Designing a minibinder against Legionella TrbI

The binder covers a mostly helical surface of the F pilus extension/retraction protein TrbI from Legionella, where hydrophobic side chains lie among charged ones. All structures and binding outcomes described here are computed, and none comes from an experiment.

Target sequence: MNKVLSTVLSIGVPLLILQGFNFWLMKPKNIGTVDIVAITSEFVRNEAKNNHSKQEKETAIKSFSYRLEASLNELSRSQSLIILPKEAVIKGGTDYTQTVISMIQKEAES

Starting binder, 69 residues: QEEARRRARSSSAARLLFSLLFRRSMGSPEGFRSFLEALVDVLSENEDAIDDDEGVAEAMERVLERMLQ

Predicted complex (target, then binder):
Amino acid sequence: MNKVLSTVLSIGVPLLILQGFNFWLMKPKNIGTVDIVAITSEFVRNEAKNNHSKQEKETAIKSFSYRLEASLNELSRSQSLIILPKEAVIKGGTDYTQTVISMIQKEAES
Amino acid sequence: QEEARRRARSSSAARLLFSLLFRRSMGSPEGFRSFLEALVDVLSENEDAIDDDEGVAEAMERVLERMLQ
């Protein structure tokens, strides 16, 4: 009994550690695409139509720039993505453009 | 051709905008904000371009070229 238990622990624990380390090393990353031109164009078009003061315009631009960057960083981290612009990918990948738009807009609601 | 020109403008704008965003790892986020400021100013002065996707793309390319020279 002690010999069998000791043998299982002496082999089983190192195998589990090796398997966990191997899984971490082989963890896949996916490619996601975002239509950055479309997102940026929509913001700029809307801001150009607004009658904002110079200070209000600067604040809106700073906020959008920060939120876009934060949304892309969070998306990359949470989904384990390499994020590419839509134009860089001929085929494949998952389009996250709407997800990024939603992430940017959530801050405006709170 | 008009189609080829449109495609070239969109691709050029995407490439340059992507360059500005990725410069964050090698450069400054102020570049992207300066681009947005300039682009909003250009579009505010040119009301006809605001509702035209080609107009916005042309303005974007023009501003990016000035900033990258």
């Amino acid at each position: 009994m002690n010999k069998v238990l000791s043998t299982v622990l002496s082999i089983g624990v190192p195998l589990l550690i090796l398997q966990g380390f191997n899984f971490w090393l082989m963890k896949p990353k996916n490619i996601g695409t975002v239509d950055i031109v479309a997102i940026t164009s929509e913001f700029v078009r809307n801001e150009a139509k607004n009658n904002h003061s110079k200070q209000e315009k600067e604040t809106a631009i700073k906020s959008f720039s920060y939120r876009l960057e934060a949304s892309l960083n969070e998306l990359s981290r949470s989904q384990s993505l390499i994020i590419l612009p839509k134009e860089a990918v001929i085929k494949g990948g998952t389009d996250y453009t709407q997800t990024v738009i939603s992430m940017i807009q959530k801050e405006a609601e709170s | 051709q008009e189609e080829a020109r449109r495609r070239a403008r969109s691709s050029s704008a995407a490439r340059l905008l992507f360059s500005l965003l990725f410069r964050r790892s090698m450069g400054s986020p102020e570049g992207f904000r300066s681009f947005l400021e300039a682009l909003v100013d250009v579009l505010s002065e040119n009301e006809d371009a605001i509702d035209d996707d080609e107009g916005v793309a042309e303005a974007m390319e023009r501003v990016l070229e000035r900033m990258l020279q």

At the start, the binder's second helix lies against target I36, V37, T40, P85 and E87. Its third helix covers the target from V44 to L68, and the following loop and fourth helix reach target V37, S41, R45, A48 and K49. Each trial changes the running best, initially this design, and is compared with it. Changes always refer to binder residues.

1. What does F32W+L39G+D53E do to the starting design? It is predicted to be strongly deleterious, and no reliable bound structure emerges. In the starting design, F32 rests on target F64, S65 and L68, L39 touches target V44, and D53 pairs with target R45. Glycine removes a hydrophobic side chain and tends to destabilize helices, making it a plausible culprit, though not an isolated one. The starting design stays.

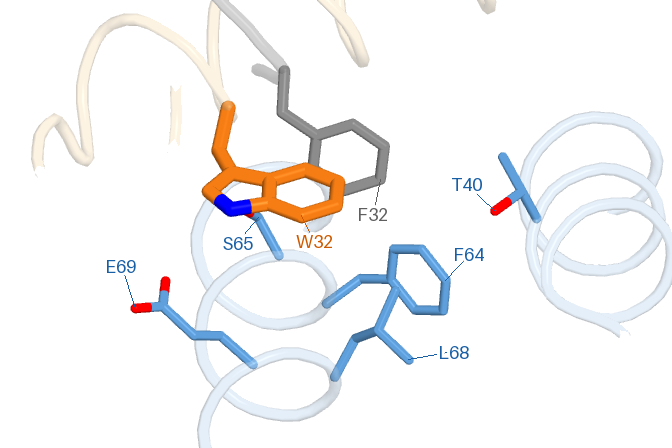
F32W near target T40, F64, S65, L68 and E69, with the variant overlaid on the earlier pose, the old side chain gray, the new one orange and target residues blue. These views use one predicted model apiece and draw its polar contacts as dashes; only those that persist from model to model count as bonds in the text.

2. How does F18I+F32W+S44Q fare? Predicted binding is improved, and this becomes the running best. In the second helix, position 18 moves from target P85 to V37. In the third, W32 trades the phenylalanine's packing for contact with target T40 and a hydrogen bond to S65, while Q44 settles against target A48, which serine only grazed. Any of these may contribute, and tryptophan alone seems unlikely to explain the first trial.

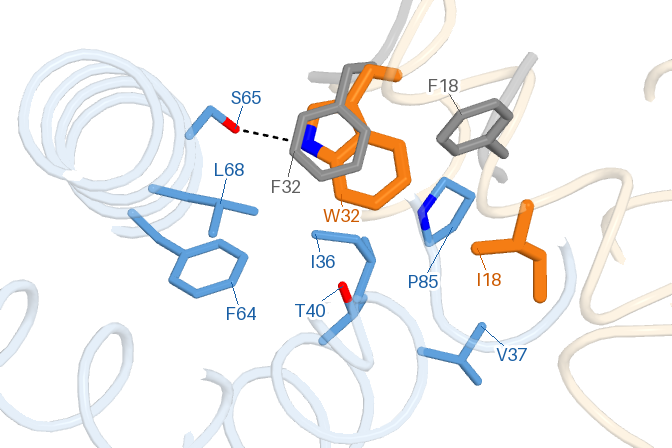
F32W and F18I with target I36, V37, T40, F64, S65, L68 and P85.

3. What follows from R33Q+V40I? The pair is expected to enhance affinity and is carried forward. Q33 keeps the arginine's packing on target I61 and K62 without placing a positive charge beside that lysine. I40 retains target V44, E47 and K57 and adds A48 and I61, while binder Q44 gains a hydrogen bond to the target A48 backbone. Less repulsion and fuller packing are both reasonable explanations.

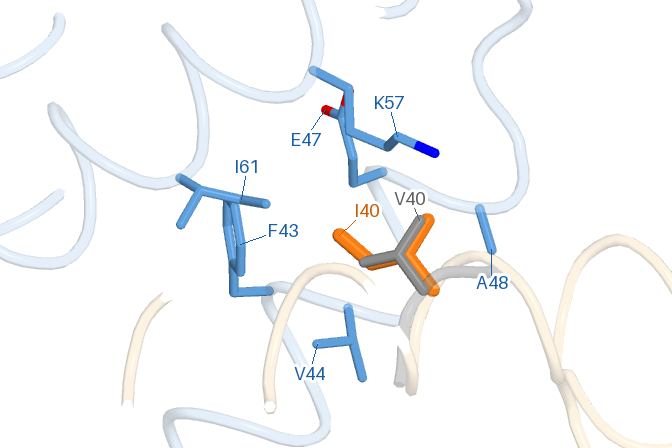
V40I among target F43, V44, E47, A48, K57 and I61.

4. Does L16A+F22Y+E37R help or hurt? It is expected to hurt, so the running best stands. Position 16 only brushes target E87 either way. Y22 keeps target I36, L68 and L72 but loses E69, and its hydroxyl may suit this greasy patch poorly. R37 swaps a salt bridge to target K54 for one to E58, which looks reasonable, but binder W32 loses its hydrogen bond to target S65.

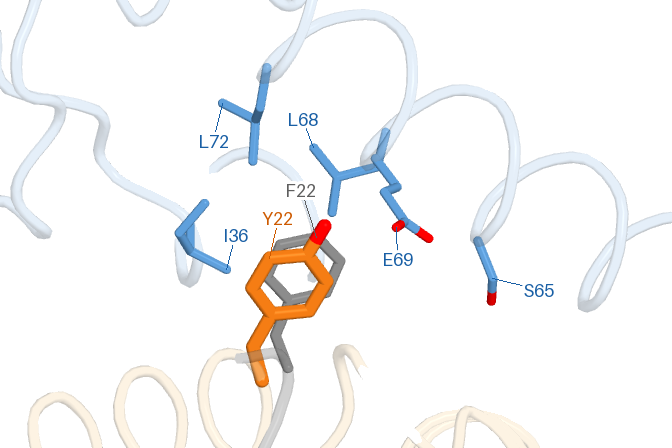
F22Y beside target I36, S65, L68, E69 and L72.

5. What happens with L39Q+L43F in the third helix? The variant is predicted to bind much more weakly and is set aside. Both leucines touched target V44. Q39 adds a hydrogen bond to target T40, and F43 leaves target A48 for S41 and R45. Farther off, binder F22 loses target E69 and L72, and W32 loses T40. The new polarity and bulk may disturb packing along the interface.

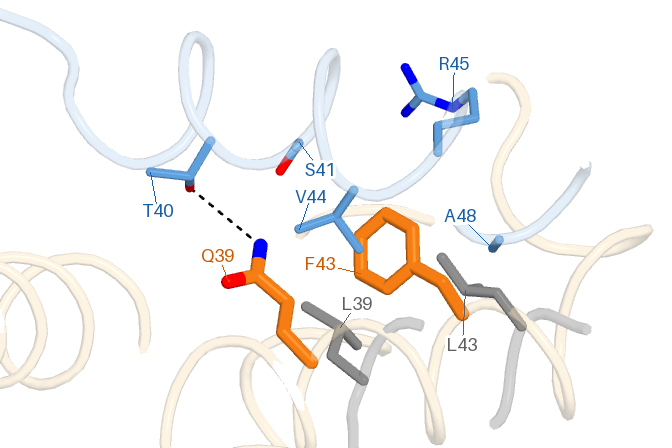
L43F and L39Q near target T40, S41, V44, R45 and A48.

6. Where does L16V+F22M+D51E lead? Predicted binding is reduced, and the changes are dropped. E51 preserves the loop's salt bridge to target K49, but neither V16 nor M22 holds a lasting contact. The binder shifts, and its R15 comes away from target D35, V37 and E87. Losing the ring that lay on target I36, L68 and L72 may unsettle the second helix.

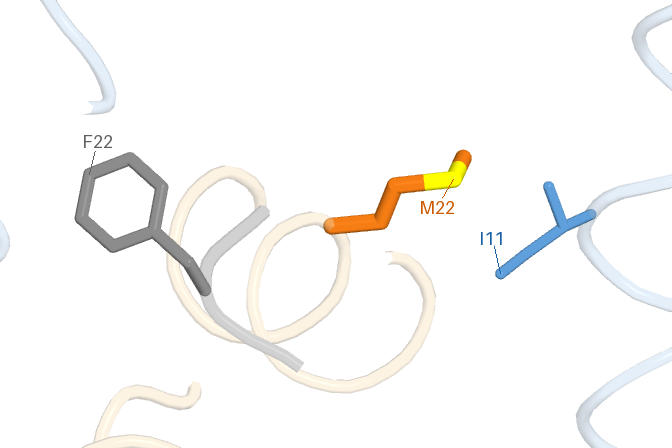
F22M with target I11, the old binder overlaid on the new pose.

7. What is the effect of Q44H+M60Y? It is predicted to be deleterious and is not kept. H44 still hydrogen bonds to the target A48 backbone, but gives up the glutamine's bond to N50 and its packing on A48. In the fourth helix, Y60 keeps target V37 and loses S41. Rigid rings may fit these spots less well than flexible chains.

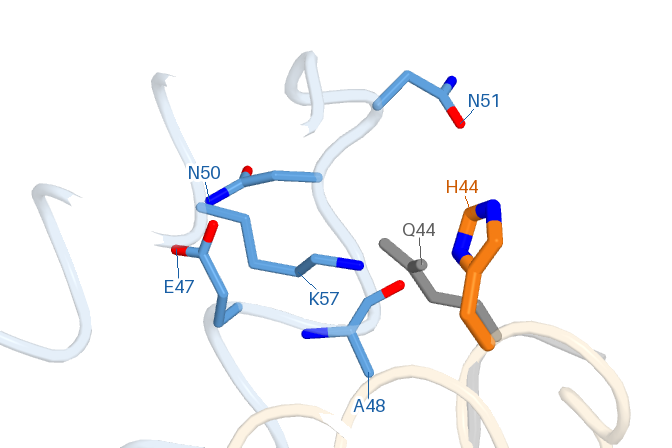
Q44H near target E47, A48, N50, N51 and K57.

8. How does the binder respond to L16N+L39H? These changes are expected to reduce affinity, leaving the running best in place. N16 skims target E87 and H39 touches target V44, much as the leucines did, while binder M60 loses target S41. The contacts explain little, though both replacements are more polar and less favorable in a helix.

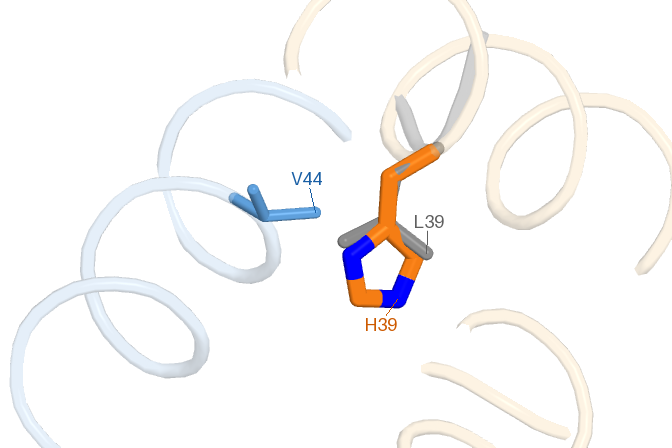
L39H beside target V44.

9. What comes of R15E+L36I? This design is predicted to bind more weakly and is discarded. R15, in the second helix, formed salt bridges with target D35 and E87. Glutamate loses both and puts a negative charge beside E87, a likely cost. I36 keeps target I61 but exchanges F64 for F43 and V44, with an effect that cannot be separated out.

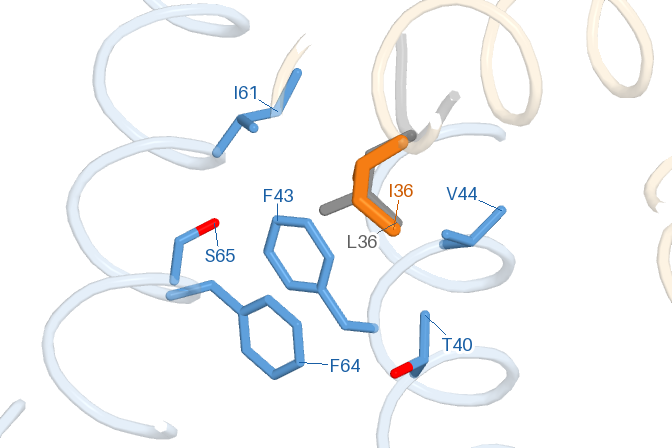
L36I among target T40, F43, V44, I61, F64 and S65.

10. Does I40V+Q44N+D52N matter? It is expected to hurt greatly, yielding no dependable pose, and is not retained. I40 filled the space between target V44 and I61, and Q44 reached the target backbone at A48 and N50. Each replacement is one carbon shorter and may fall short. The loop residue D52 had only glancing contact with target R45.

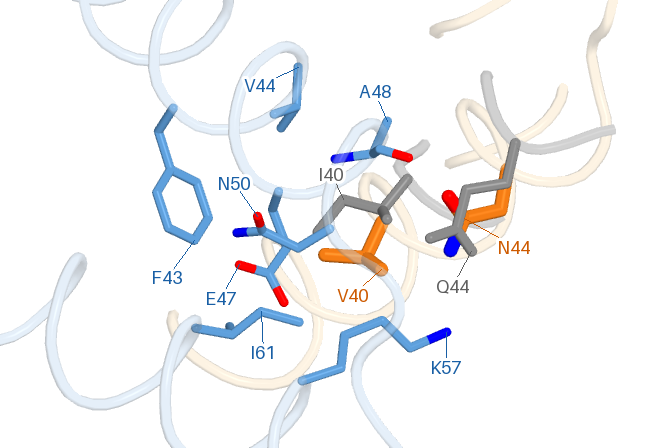
I40V and Q44N overlaid on the earlier pose, near target F43, V44, E47, A48, N50, K57 and I61.

11. What about D51E+D53Y, where the loop meets the fourth helix? Predicted binding is reduced, so the running best holds. E51 still pairs with target K49. Y53 packs on target R45 and hydrogen bonds to it and to E42, but the aspartate's salt bridge is gone. The charge pair may be worth more than these added contacts.

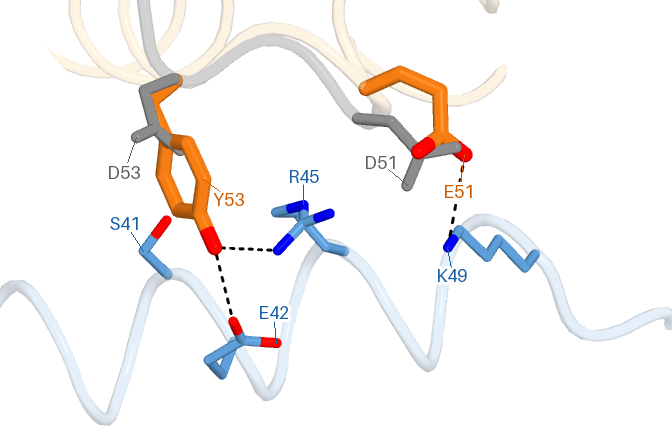
D53Y and D51E with target S41, E42, R45 and K49.

12. How does L36W+I50Q+D53L turn out? It is predicted to be severely deleterious, with no credible placement on the target, and is rejected. L36 sat against target I61 and F64, where tryptophan may be too large. I50 lay along target R45, A48 and K49, and D53 paired with R45. Making the first polar and the second uncharged could weaken that whole end.

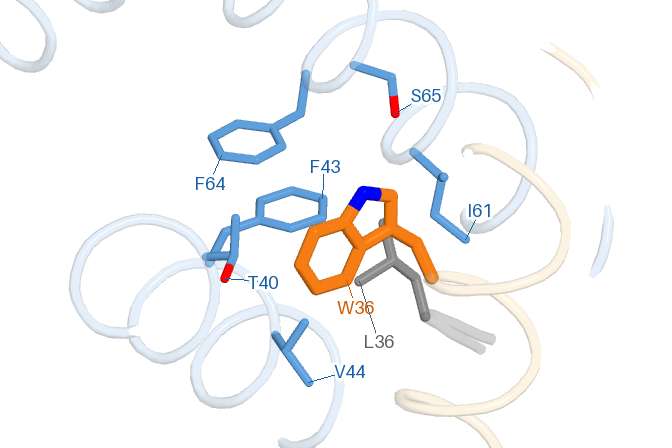
L36W near target T40, F43, V44, I61, F64 and S65.

13. What does R15E+L36P bring? Predicted binding is sharply reduced, no trustworthy complex forms, and the running best remains. R15E again removes the partner of target D35 and E87. It was less damaging alongside L36I, which points to proline. Lacking a backbone NH, proline probably distorts the third helix where it meets target I61 and F64.

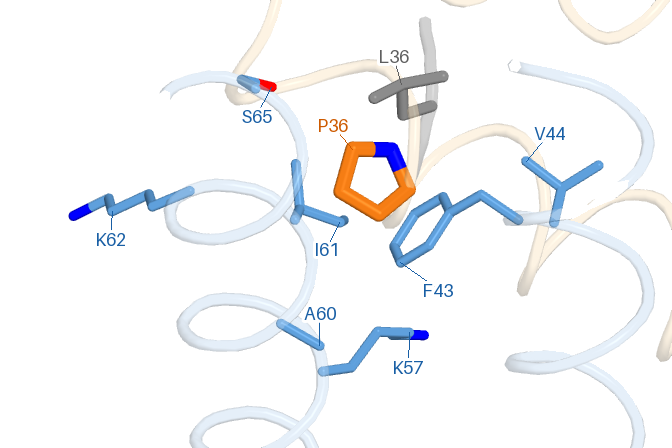
L36P overlaid on the earlier pose, with target F43, V44, K57, A60, I61, K62 and S65.

14. What is the result of L16V+L43N+M60Q? The combination is expected to reduce affinity greatly and goes no further. V16 makes no stable contact, and Q60 lets go of target V37 and S41. N43 still touches target V44 and A48, but its amide is a poor chemical match for them. Binder I50 also loses its backbone hydrogen bond to target R45, suggesting that the loop relies on hydrophobic support nearby.

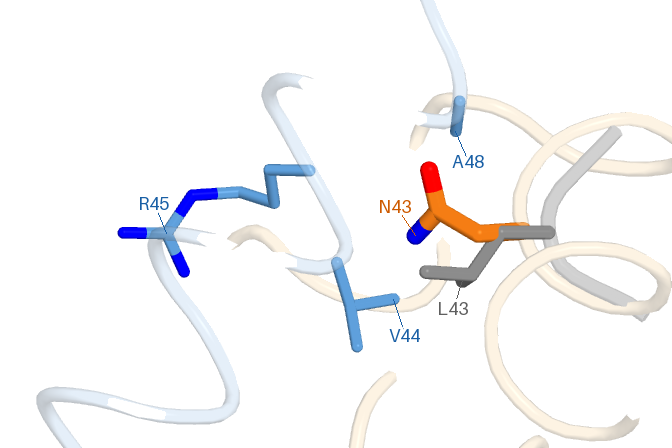
L43N beside target V44, R45 and A48.

15. How do the charges of F22R+M60E affect binding? The variant is predicted to bind far more weakly and is left behind. F22 covered target I36, L68, E69 and L72, and M60 covered V37 and S41, but neither replacement stays in contact. The pose moves, and binder R15 loses its partners. The cost of burying charges against hydrophobic patches is a likely reason.

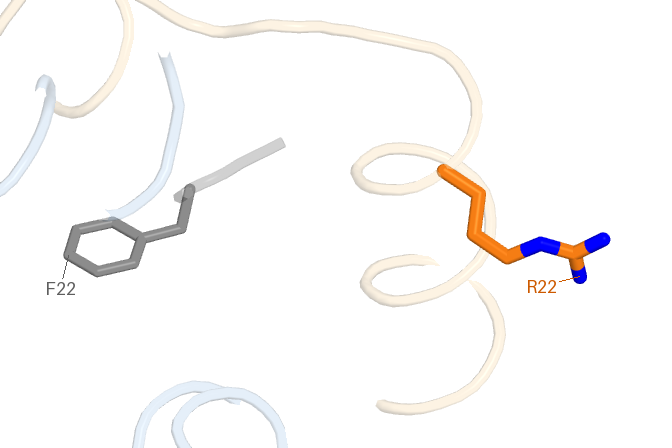
F22R, with the old binder overlaid on the new pose and no target residue near enough to draw.

16. What happens under L36I+L43A+D51R? These changes are expected to hurt badly and are not adopted. I36 keeps target I61 and F64 and adds F43, but the small A43 hardly reaches target V44 and A48. R51 forfeits the salt bridge to target K49, and binder I50 slips off target A48 and K49. Lost packing and lost charge pairing probably combine to loosen the loop.

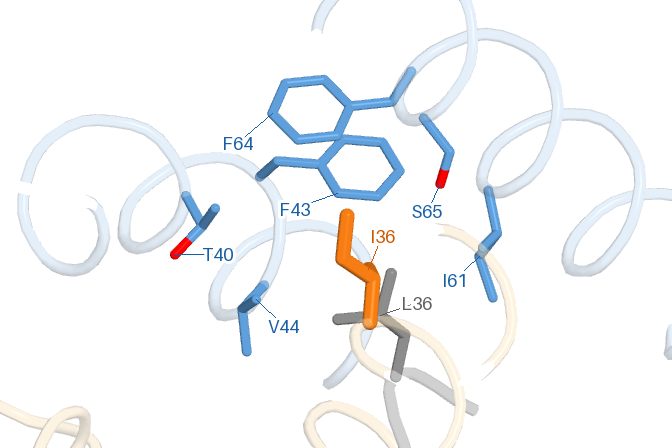
L36I with target T40, F43, V44, I61, F64 and S65.

17. Where does D41E+L43K+I50T leave the design? Predicted binding is greatly reduced, and the running best is unchanged. E41 fails to keep the salt bridge to target K57, and T50 loses the loop's hold on target R45, A48 and K49. K43 brings a charge against target V44 and A48. The binder repositions and its R15 detaches, suggesting that these sites help set the whole pose.

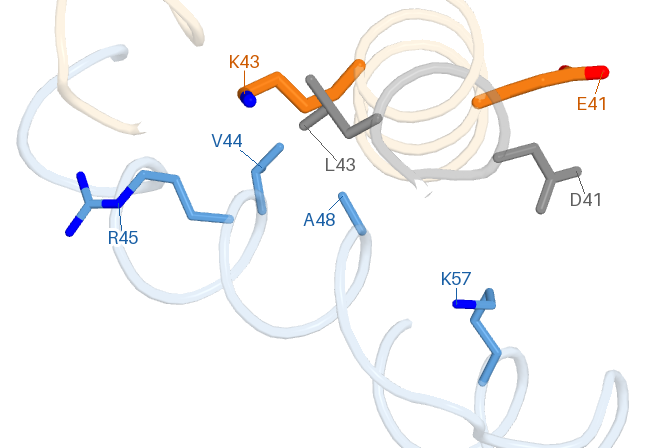
L43K and D41E near target V44, R45, A48 and K57.

18. What does S34R+E37M+D48A do? It is predicted to be beneficial and becomes the running best. Positions 34 and 48 have no persistent target contact before or after. M37 gives up a salt bridge to target K54, but removes a negative charge near E58 and lies along K57, E58 and I61. Binder Q44 gains a hydrogen bond to target K57, while I40 loses contact with it. Methionine offers the most direct explanation, although the other changes could act through the binder's fold.

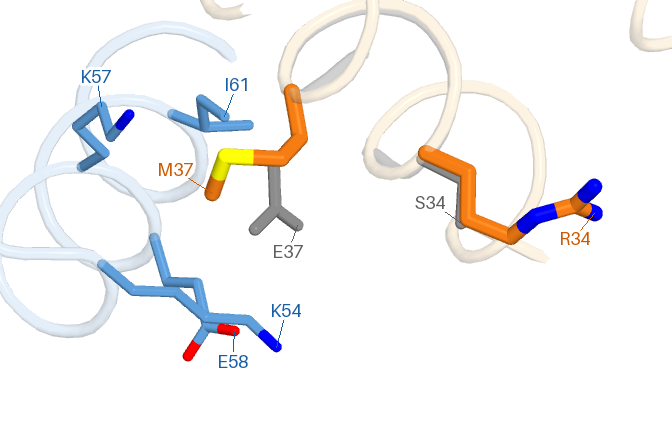
E37M and S34R with target K54, K57, E58 and I61.

The best design overall carries F18I+F32W+R33Q+S34R+E37M+V40I+S44Q+D48A. It is predicted to bind much more tightly than the start, with a confidently modelled interface.

Final binder: QEEARRRARSSSAARLLISLLFRRSMGSPEGWQRFLMALIDVLQENEAAIDDDEGVAEAMERVLERMLQ

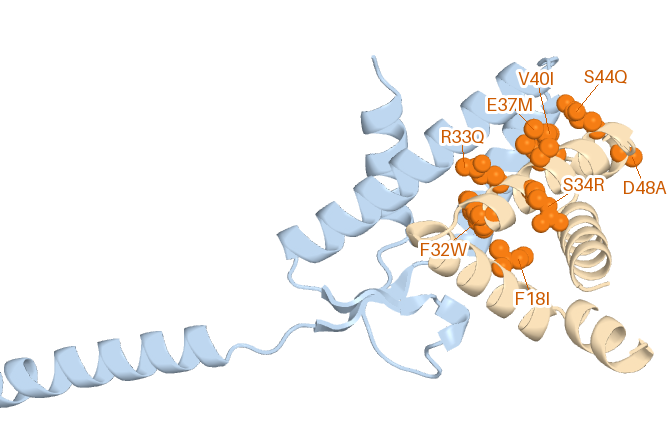
The final complex, with the target pale blue, the binder pale orange and side chains that differ from the start as orange spheres.

Because the changes came in groups, preferences at single positions remain inferences. The predictions favor a hydrophobic core, with binder L36, L39, I40 and L43 covering target V44, A48, I61 and F64. They also favor phenylalanine at 22 against target I36, L68 and L72, I18 and M60 against target V37, and I50 along target R45 to K49.

Around that core, the modelled interface pairs binder R15 with target D35 and E87, D41 with K57, D51 with K49, and D53 with R45. Binder W32 hydrogen bonds to target S65, and Q44 is long enough to reach the target backbone at A48 and N50. Beside target E58, I61 and K62, the favored designs carry uncharged chains, Q33 and M37.

The predictions argue for avoiding glycine or proline in the third helix, polar or charged replacements in the hydrophobic core, bulky rings at 36, 43 and 60, shorter chains at 40 and 44, and charge reversals at 15 and 51.